# Substitutions in a minibinder against Ostreococcus ribosomal protein S15

The binder covers a largely helical surface of 30S ribosomal protein S15 from Ostreococcus, where leucine and isoleucine side chains lie among polar and charged ones, many of them basic. The binder is a 74-residue miniprotein that meets this surface with its first and third helices. All structures and binding effects described here are computed predictions, not experimental measurements.

Target sequence: MAEFQKSASDTGSSGVQIALLTKRIEGLTAHLIKNKKDYATQRGLKKLLGQRSRLQNYLKKRDFNEYSKVMSGLGLRMK

Starting binder sequence: SNPEVDSTVFIVNLFKEVADDKLNKKGDPKLRKWVDKEIAKIEKLVKRIEKKPSEDDIDAIFNLMAKVLKRVSQ

Backbone model:
Amino acid sequence: MAEFQKSASDTGSSGVQIALLTKRIEGLTAHLIKNKKDYATQRGLKKLLGQRSRLQNYLKKRDFNEYSKVMSGLGLRMK
Amino acid sequence: SNPEVDSTVFIVNLFKEVADDKLNKKGDPKLRKWVDKEIAKIEKLVKRIEKKPSEDDIDAIFNLMAKVLKRVSQ
Repeated sequence: MAEFQKSASDTGSSGVQIALLTKRIEGLTAHLIKNKKDYATQRGLKKLLGQRSRLQNYLKKRDFNEYSKVMSGLGLRMK
Repeated sequence: SNPEVDSTVFIVNLFKEVADDKLNKKGDPKLRKWVDKEIAKIEKLVKRIEKKPSEDDIDAIFNLMAKVLKRVSQ
């Protein structure tokens, strides 16, 4: 399928996924602050960060305005 | 590189993201000023453990992060 499909629903779905991953990351971060030696959870958290980063990069390339709104709304630093 | 220090720095960076998100949702300038001061203390300790690892300094960082998260989550 051609890369020319640029729709708000396509980028909106990525924004929702970034928000959901961000909520999981927040919960696991709070957990790790209470349990600093839980290295299994830390490894899982690194995987979630990677997933979120790939979605952020995808959204940034496809729809920078939506990327900016999602990052600002979630309190995430733009790269 | 010290794995415990690397793990601590990793968690501090995520903590700052989480704290900033919660502060943005509250719109409380007095709380934000207090949190900024606590984060400055944390970052000073982070610089110290990056130069010389210390379990006492790592414990202090985690205690400060826990205090801040409790406060911004109320």

Each step makes one mutation in the parent, the best binder design up to that point.

## 1. p.Phe10Tyr

As a result of p.Phe10Tyr, much predicted affinity is lost. Phe10, in binder helix 1, lies against target Gln42, Leu45, Lys46 and Leu49. Tyrosine keeps Gln42 and Lys46 but loses the leucines, and binder Glu17 leaves target Leu76. The added hydroxyl probably suits this nonpolar patch poorly.

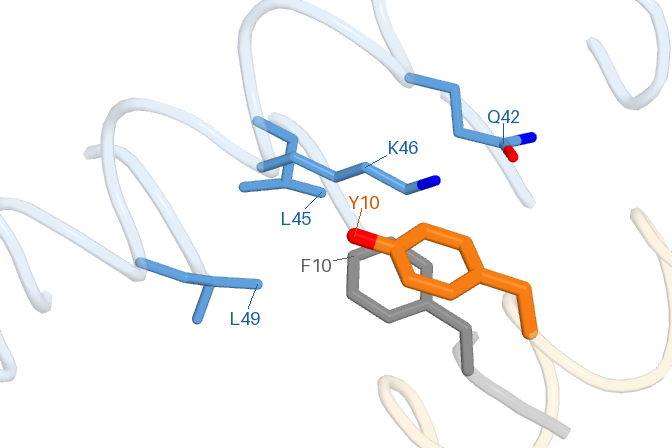
The p.Phe10Tyr site, with the old side chain in gray, the new one in orange, and target Gln42, Leu45, Lys46 and Leu49 in blue. Dashes in these pictures mark polar contacts in a single prediction; only those that persist from model to model count as bonds in the text.

## 2. p.Leu14Phe

Following p.Leu14Phe, the modelled complex is less stable. Leu14, a turn further along helix 1, contacts target Thr29, Leu45 and Leu49; phenylalanine exchanges Leu45 for Ile25. Binder Glu17 loses its salt bridge to target Arg52 and its contact with Leu76, while binder Val18 leaves target Glu26. The larger ring may hold this stretch of helix away from the surface.

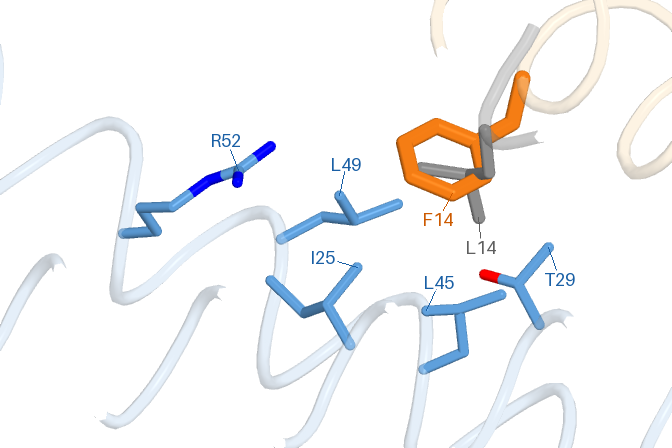
The p.Leu14Phe site with target Ile25, Thr29, Leu45, Leu49 and Arg52.

## 3. p.Phe62Tyr

Benchmarked against the parent, the p.Phe62Tyr variant ranks about equally for predicted binding. At this helix 3 position, either ring rests on target Ile33 and Lys36, so the hydroxyl appears to be accommodated without benefit. The parent is retained.

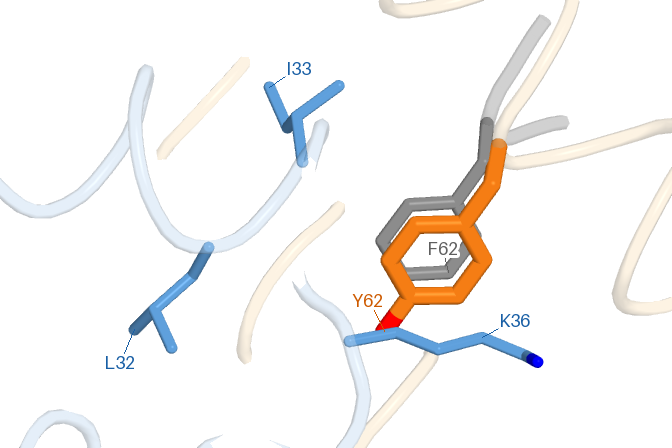
The p.Phe62Tyr site with target Leu32, Ile33 and Lys36.

## 4. p.Leu14Lys

As a result of p.Leu14Lys, predicted affinity falls sharply. Lysine keeps leucine's contact with target Leu49 but gives up Thr29 and Leu45, and binder Glu17 separates from target Leu76. Placing a charge among hydrophobic side chains probably carries a desolvation cost, and no new salt bridge offsets it.

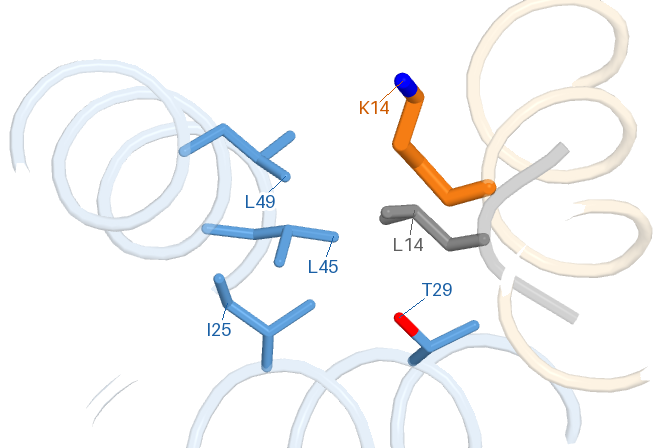
The p.Leu14Lys site with target Ile25, Thr29, Leu45 and Leu49.

## 5. p.Ile58Trp

Following p.Ile58Trp, the complex is predicted to be less stable. Ile58 in helix 3 sits against target Lys36, which tryptophan only grazes. Binder Phe10 and Glu17 lose target Leu45 and Leu76, respectively, although binder Glu4 gains a salt bridge to target Lys37 and binder Asp21 reaches target Gly75 and Leu76. These scattered changes suggest that the bulky indole shifts how the binder sits.

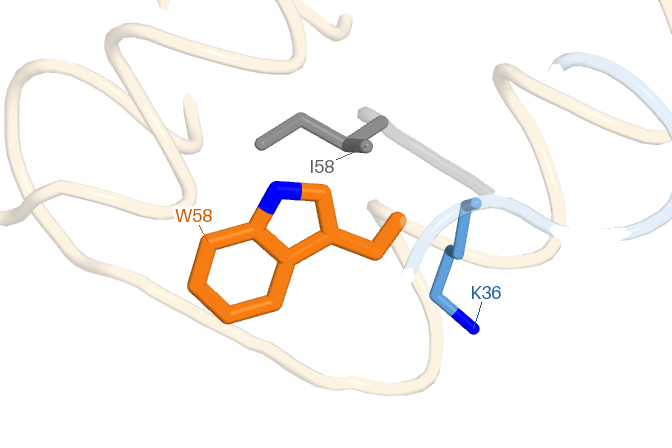
The p.Ile58Trp site with target Lys36.

## 6. p.Phe62Trp

Against the parent, the p.Phe62Trp variant ranks far lower for predicted binding. Tryptophan contacts target Ile33 and Lys36 as phenylalanine does, but the salt bridge from binder Glu55 to Lys36 disappears. Crowding by the larger ring is plausible, though the contacts alone do not explain so large a drop.

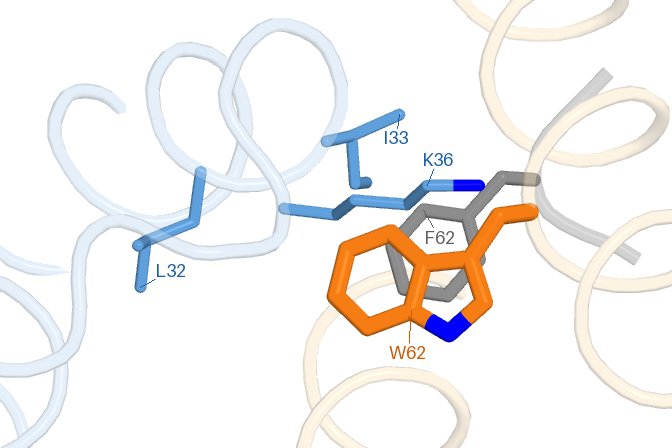
The p.Phe62Trp site with target Leu32, Ile33 and Lys36.

## 7. p.Leu14Val

As a result of p.Leu14Val, predicted affinity rises greatly, and the variant becomes the parent. Valine keeps target Thr29 and Leu45 while releasing Leu49. Further along helix 1, binder Asp21 now meets target Gly75 and Leu76, and binder Lys22 forms a salt bridge with target Glu26, although binder Glu17 loses Leu76. A smaller side chain that is still nonpolar seems to let the helix settle more favorably on the target.

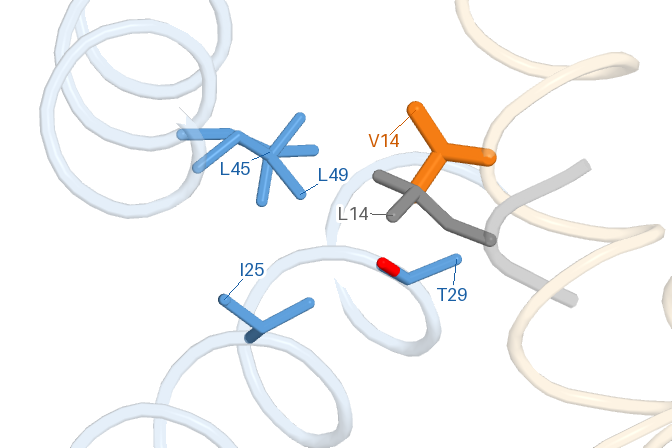
The p.Leu14Val site with target Ile25, Thr29, Leu45 and Leu49.

## 8. p.Val14Tyr

Following p.Val14Tyr, the modelled complex is much less stable. Tyrosine keeps target Thr29 and reaches Ile25 and Leu49, but loses Leu45. The salt bridge from binder Glu17 to target Arg52 breaks, as does a hydrogen bond from binder Asn24 to the backbone of target Gly75. As with phenylalanine, an aromatic ring appears too large here, and Val14 stays.

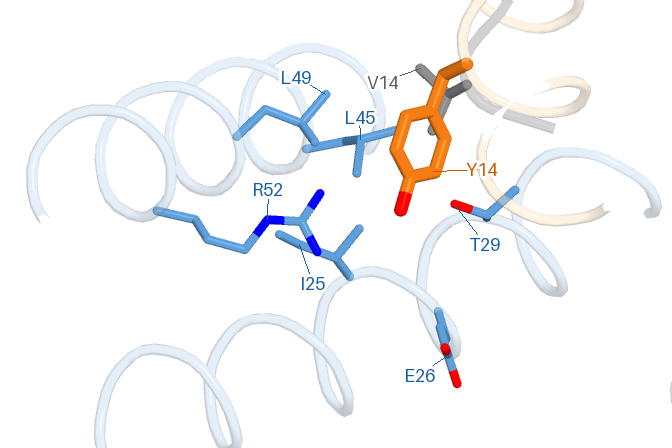
The p.Val14Tyr site with target Ile25, Glu26, Thr29, Leu45, Leu49 and Arg52.

## 9. p.Asp21Ala

Benchmarked against the parent, the p.Asp21Ala variant ranks higher for predicted binding and is carried forward. Asp21 in helix 1 lies against target loop residues Gly75 and Leu76. Alanine keeps Gly75, and binder Glu17 regains Leu76. A methyl group probably suits this uncharged spot better than a carboxylate. It may also avoid repulsion from target Glu26, which is close to Asp21 in the starting design.

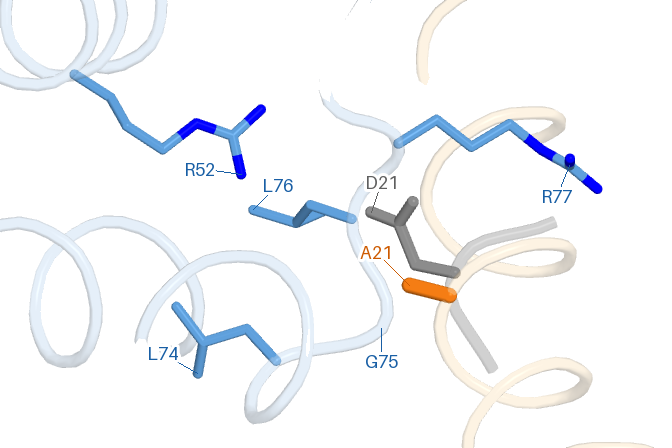
The p.Asp21Ala site with target Arg52, Leu74, Gly75, Leu76 and Arg77.

## 10. p.Phe62Asp

With p.Phe62Asp, predicted affinity is neither appreciably gained nor lost. Aspartate gives up target Ile33 but stays on Lys36 and forms a salt bridge with it. Binder Ser7 hydrogen-bonds to that lysine's backbone, and binder Thr8 and Ile11 also reach the residue. Meanwhile, binder Phe15, Glu17 and Val18 lose target Ile33, Leu76 and Thr29, respectively. Gains and losses seem to cancel, and the parent keeps Phe62.

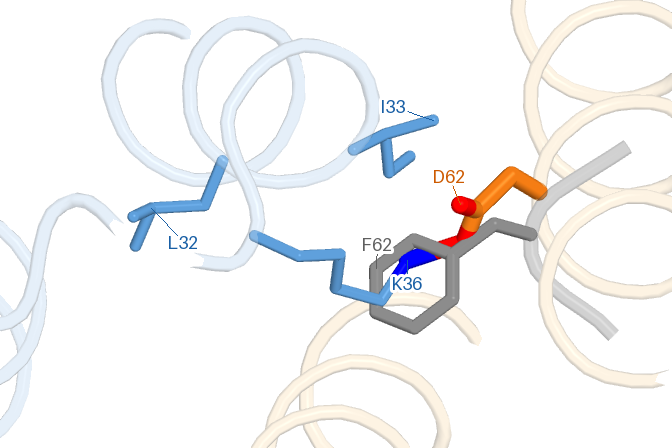
The p.Phe62Asp site with target Leu32, Ile33 and Lys36.

## 11. p.Phe62Tyr

Following p.Phe62Tyr, now made in the parent carrying Val14 and Ala21, the modelled complex is about equally stable. Tyrosine again preserves the contacts with target Ile33 and Lys36, in agreement with step 3, and is not adopted.

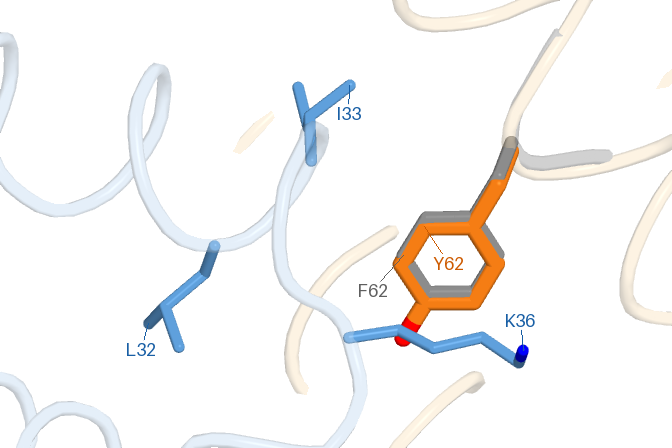
The p.Phe62Tyr site with target Leu32, Ile33 and Lys36.

## 12. p.Glu4Gln

Compared with the parent, the p.Glu4Gln variant ranks about the same for predicted binding. Glu4, early in helix 1, only brushes target Lys36 and Lys37, and glutamine makes similarly faint contact with these and Tyr39. The charge at this peripheral position appears to matter little, and the parent stands.

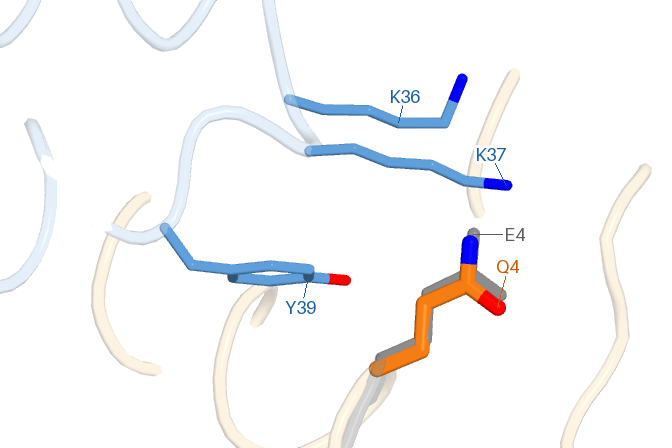
The p.Glu4Gln site with target Lys36, Lys37 and Tyr39.

## 13. p.Asp20Glu

With p.Asp20Glu, predicted affinity is essentially unchanged. Asp20 in helix 1 lies against target Arg77 and forms a salt bridge with it, whereas the longer glutamate merely skims Gly75. Binder Ile11 and Lys25 lose target Leu32 and Gly75, respectively, but Arg32 in binder helix 2 is no longer near target Arg77. Relief of that repulsion may offset the losses. Asp20 is kept.

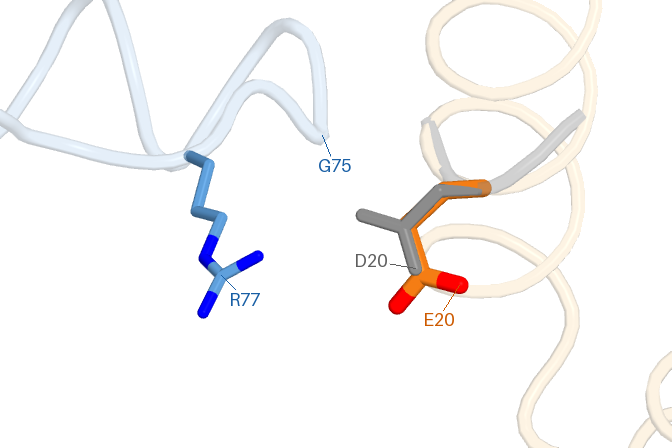
The p.Asp20Glu site with target Gly75 and Arg77.

## 14. p.Lys22Ile

Following p.Lys22Ile, the complex is predicted to be about as stable as before. The salt bridge from this helix 1 position to target Glu26 goes, and isoleucine finds no lasting partner. Binder Lys25 leaves target Gly75, while binder Leu69 gains target Ile33. The mutation is not kept, but it suggests that this salt bridge is not the main source of the gain in step 7.

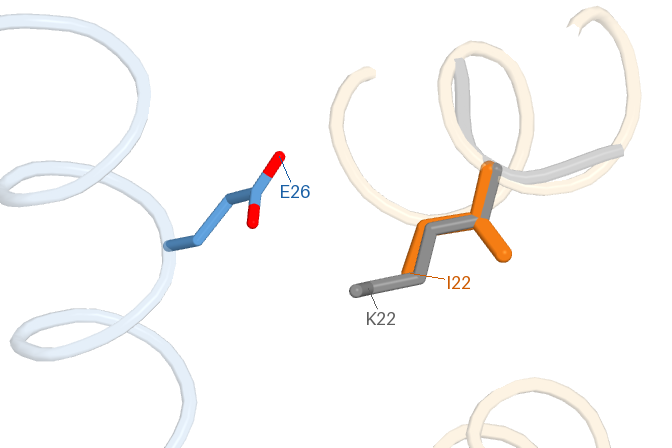
The p.Lys22Ile site with target Glu26.

## 15. p.Phe62Asn

Benchmarked against the parent, the p.Phe62Asn variant ranks roughly level for predicted binding and is not adopted. Where phenylalanine rests on target Ile33 and Lys36, asparagine makes only glancing contact with these and Leu32. Binder Phe15 and Ile58 lose Ile33 and Lys36, respectively, while binder Leu69 reaches Ile33 and binder Glu4 forms a salt bridge with Lys36. The ring at position 62 appears dispensable.

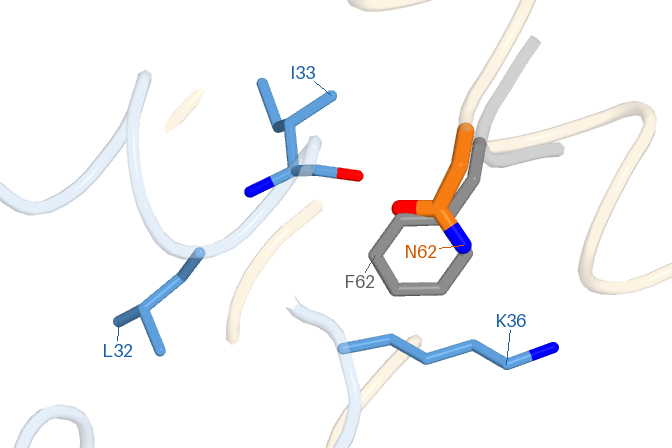
The p.Phe62Asn site with target Leu32, Ile33 and Lys36.

## 16. p.Glu55Phe

As a result of p.Glu55Phe, little or no predicted affinity is gained or lost. Glu55 in helix 3 forms a salt bridge with target Lys36, whereas phenylalanine makes no persistent contact. Binder Glu4 gains a salt bridge to target Lys37, which may compensate, or the original pair may simply contribute little. The parent is unchanged.

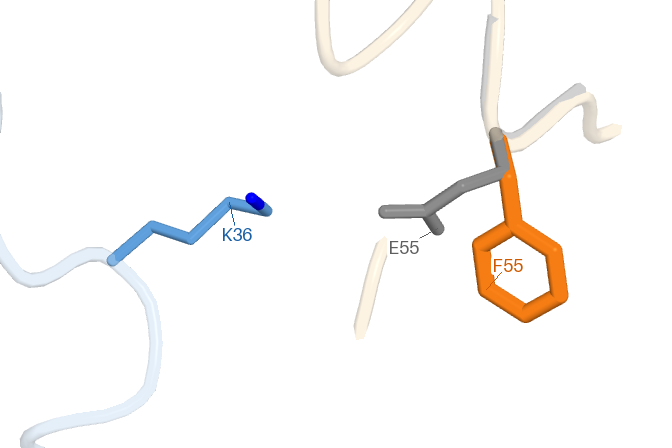
The p.Glu55Phe site with target Lys36.

## 17. p.Leu69Gln

Following p.Leu69Gln, the modelled complex is about equally stable. Glutamine contacts target Ala30 from helix 3 as leucine does, and binder Phe15 gains target Thr29. The position seems to accept a polar side chain of similar size, but the mutation is not carried forward.

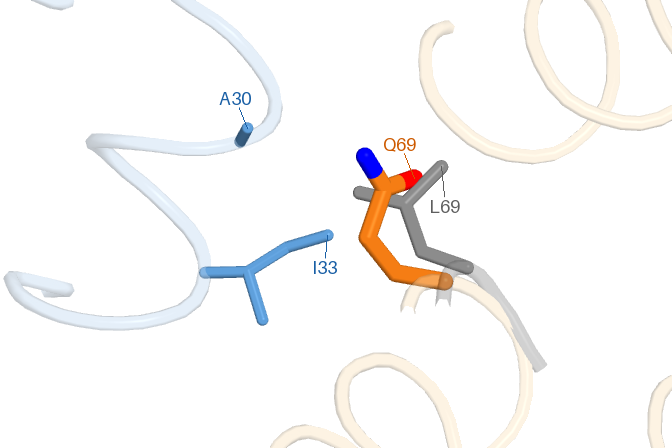
The p.Leu69Gln site with target Ala30 and Ile33.

## Best design and preferences of the target

The best design is p.Leu14Val/p.Asp21Ala. It ranks far above the starting design for predicted binding, and its interface is modelled with confidence.

Final binder sequence: SNPEVDSTVFIVNVFKEVADAKLNKKGDPKLRKWVDKEIAKIEKLVKRIEKKPSEDDIDAIFNLMAKVLKRVSQ

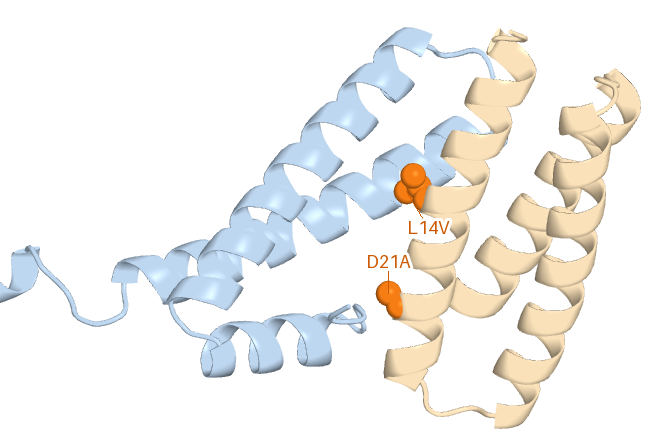
The whole final complex, with the target in pale blue, the binder in pale orange and the p.Leu14Val/p.Asp21Ala side chains as orange spheres.

The predictions favor an interface carried mainly by a closely fitted nonpolar face of binder helix 1. They prefer phenylalanine to tyrosine at position 10, against target Leu45 and Leu49; compact valine at position 14, against target Thr29 and Leu45; and small, uncharged alanine at position 21, against target Gly75. The salt bridge from binder Glu17 to target Arg52 is present in the best design, although no mutation tests it directly.

Helix 3 covers target Ala30, Ile33 and Lys36 and is more permissive. Binder position 62 accepts phenylalanine, tyrosine, aspartate or asparagine, and position 69 accepts glutamine. The salt bridges from binder Asp20, Lys22 and Glu55 can each be given up singly with little predicted effect.

The predictions argue against a ring hydroxyl at binder position 10, an aromatic ring or a lysine at 14, a carboxylate at 21, and tryptophan at 58 or 62. On this surface they favor side chains that fit the available space over added bulk.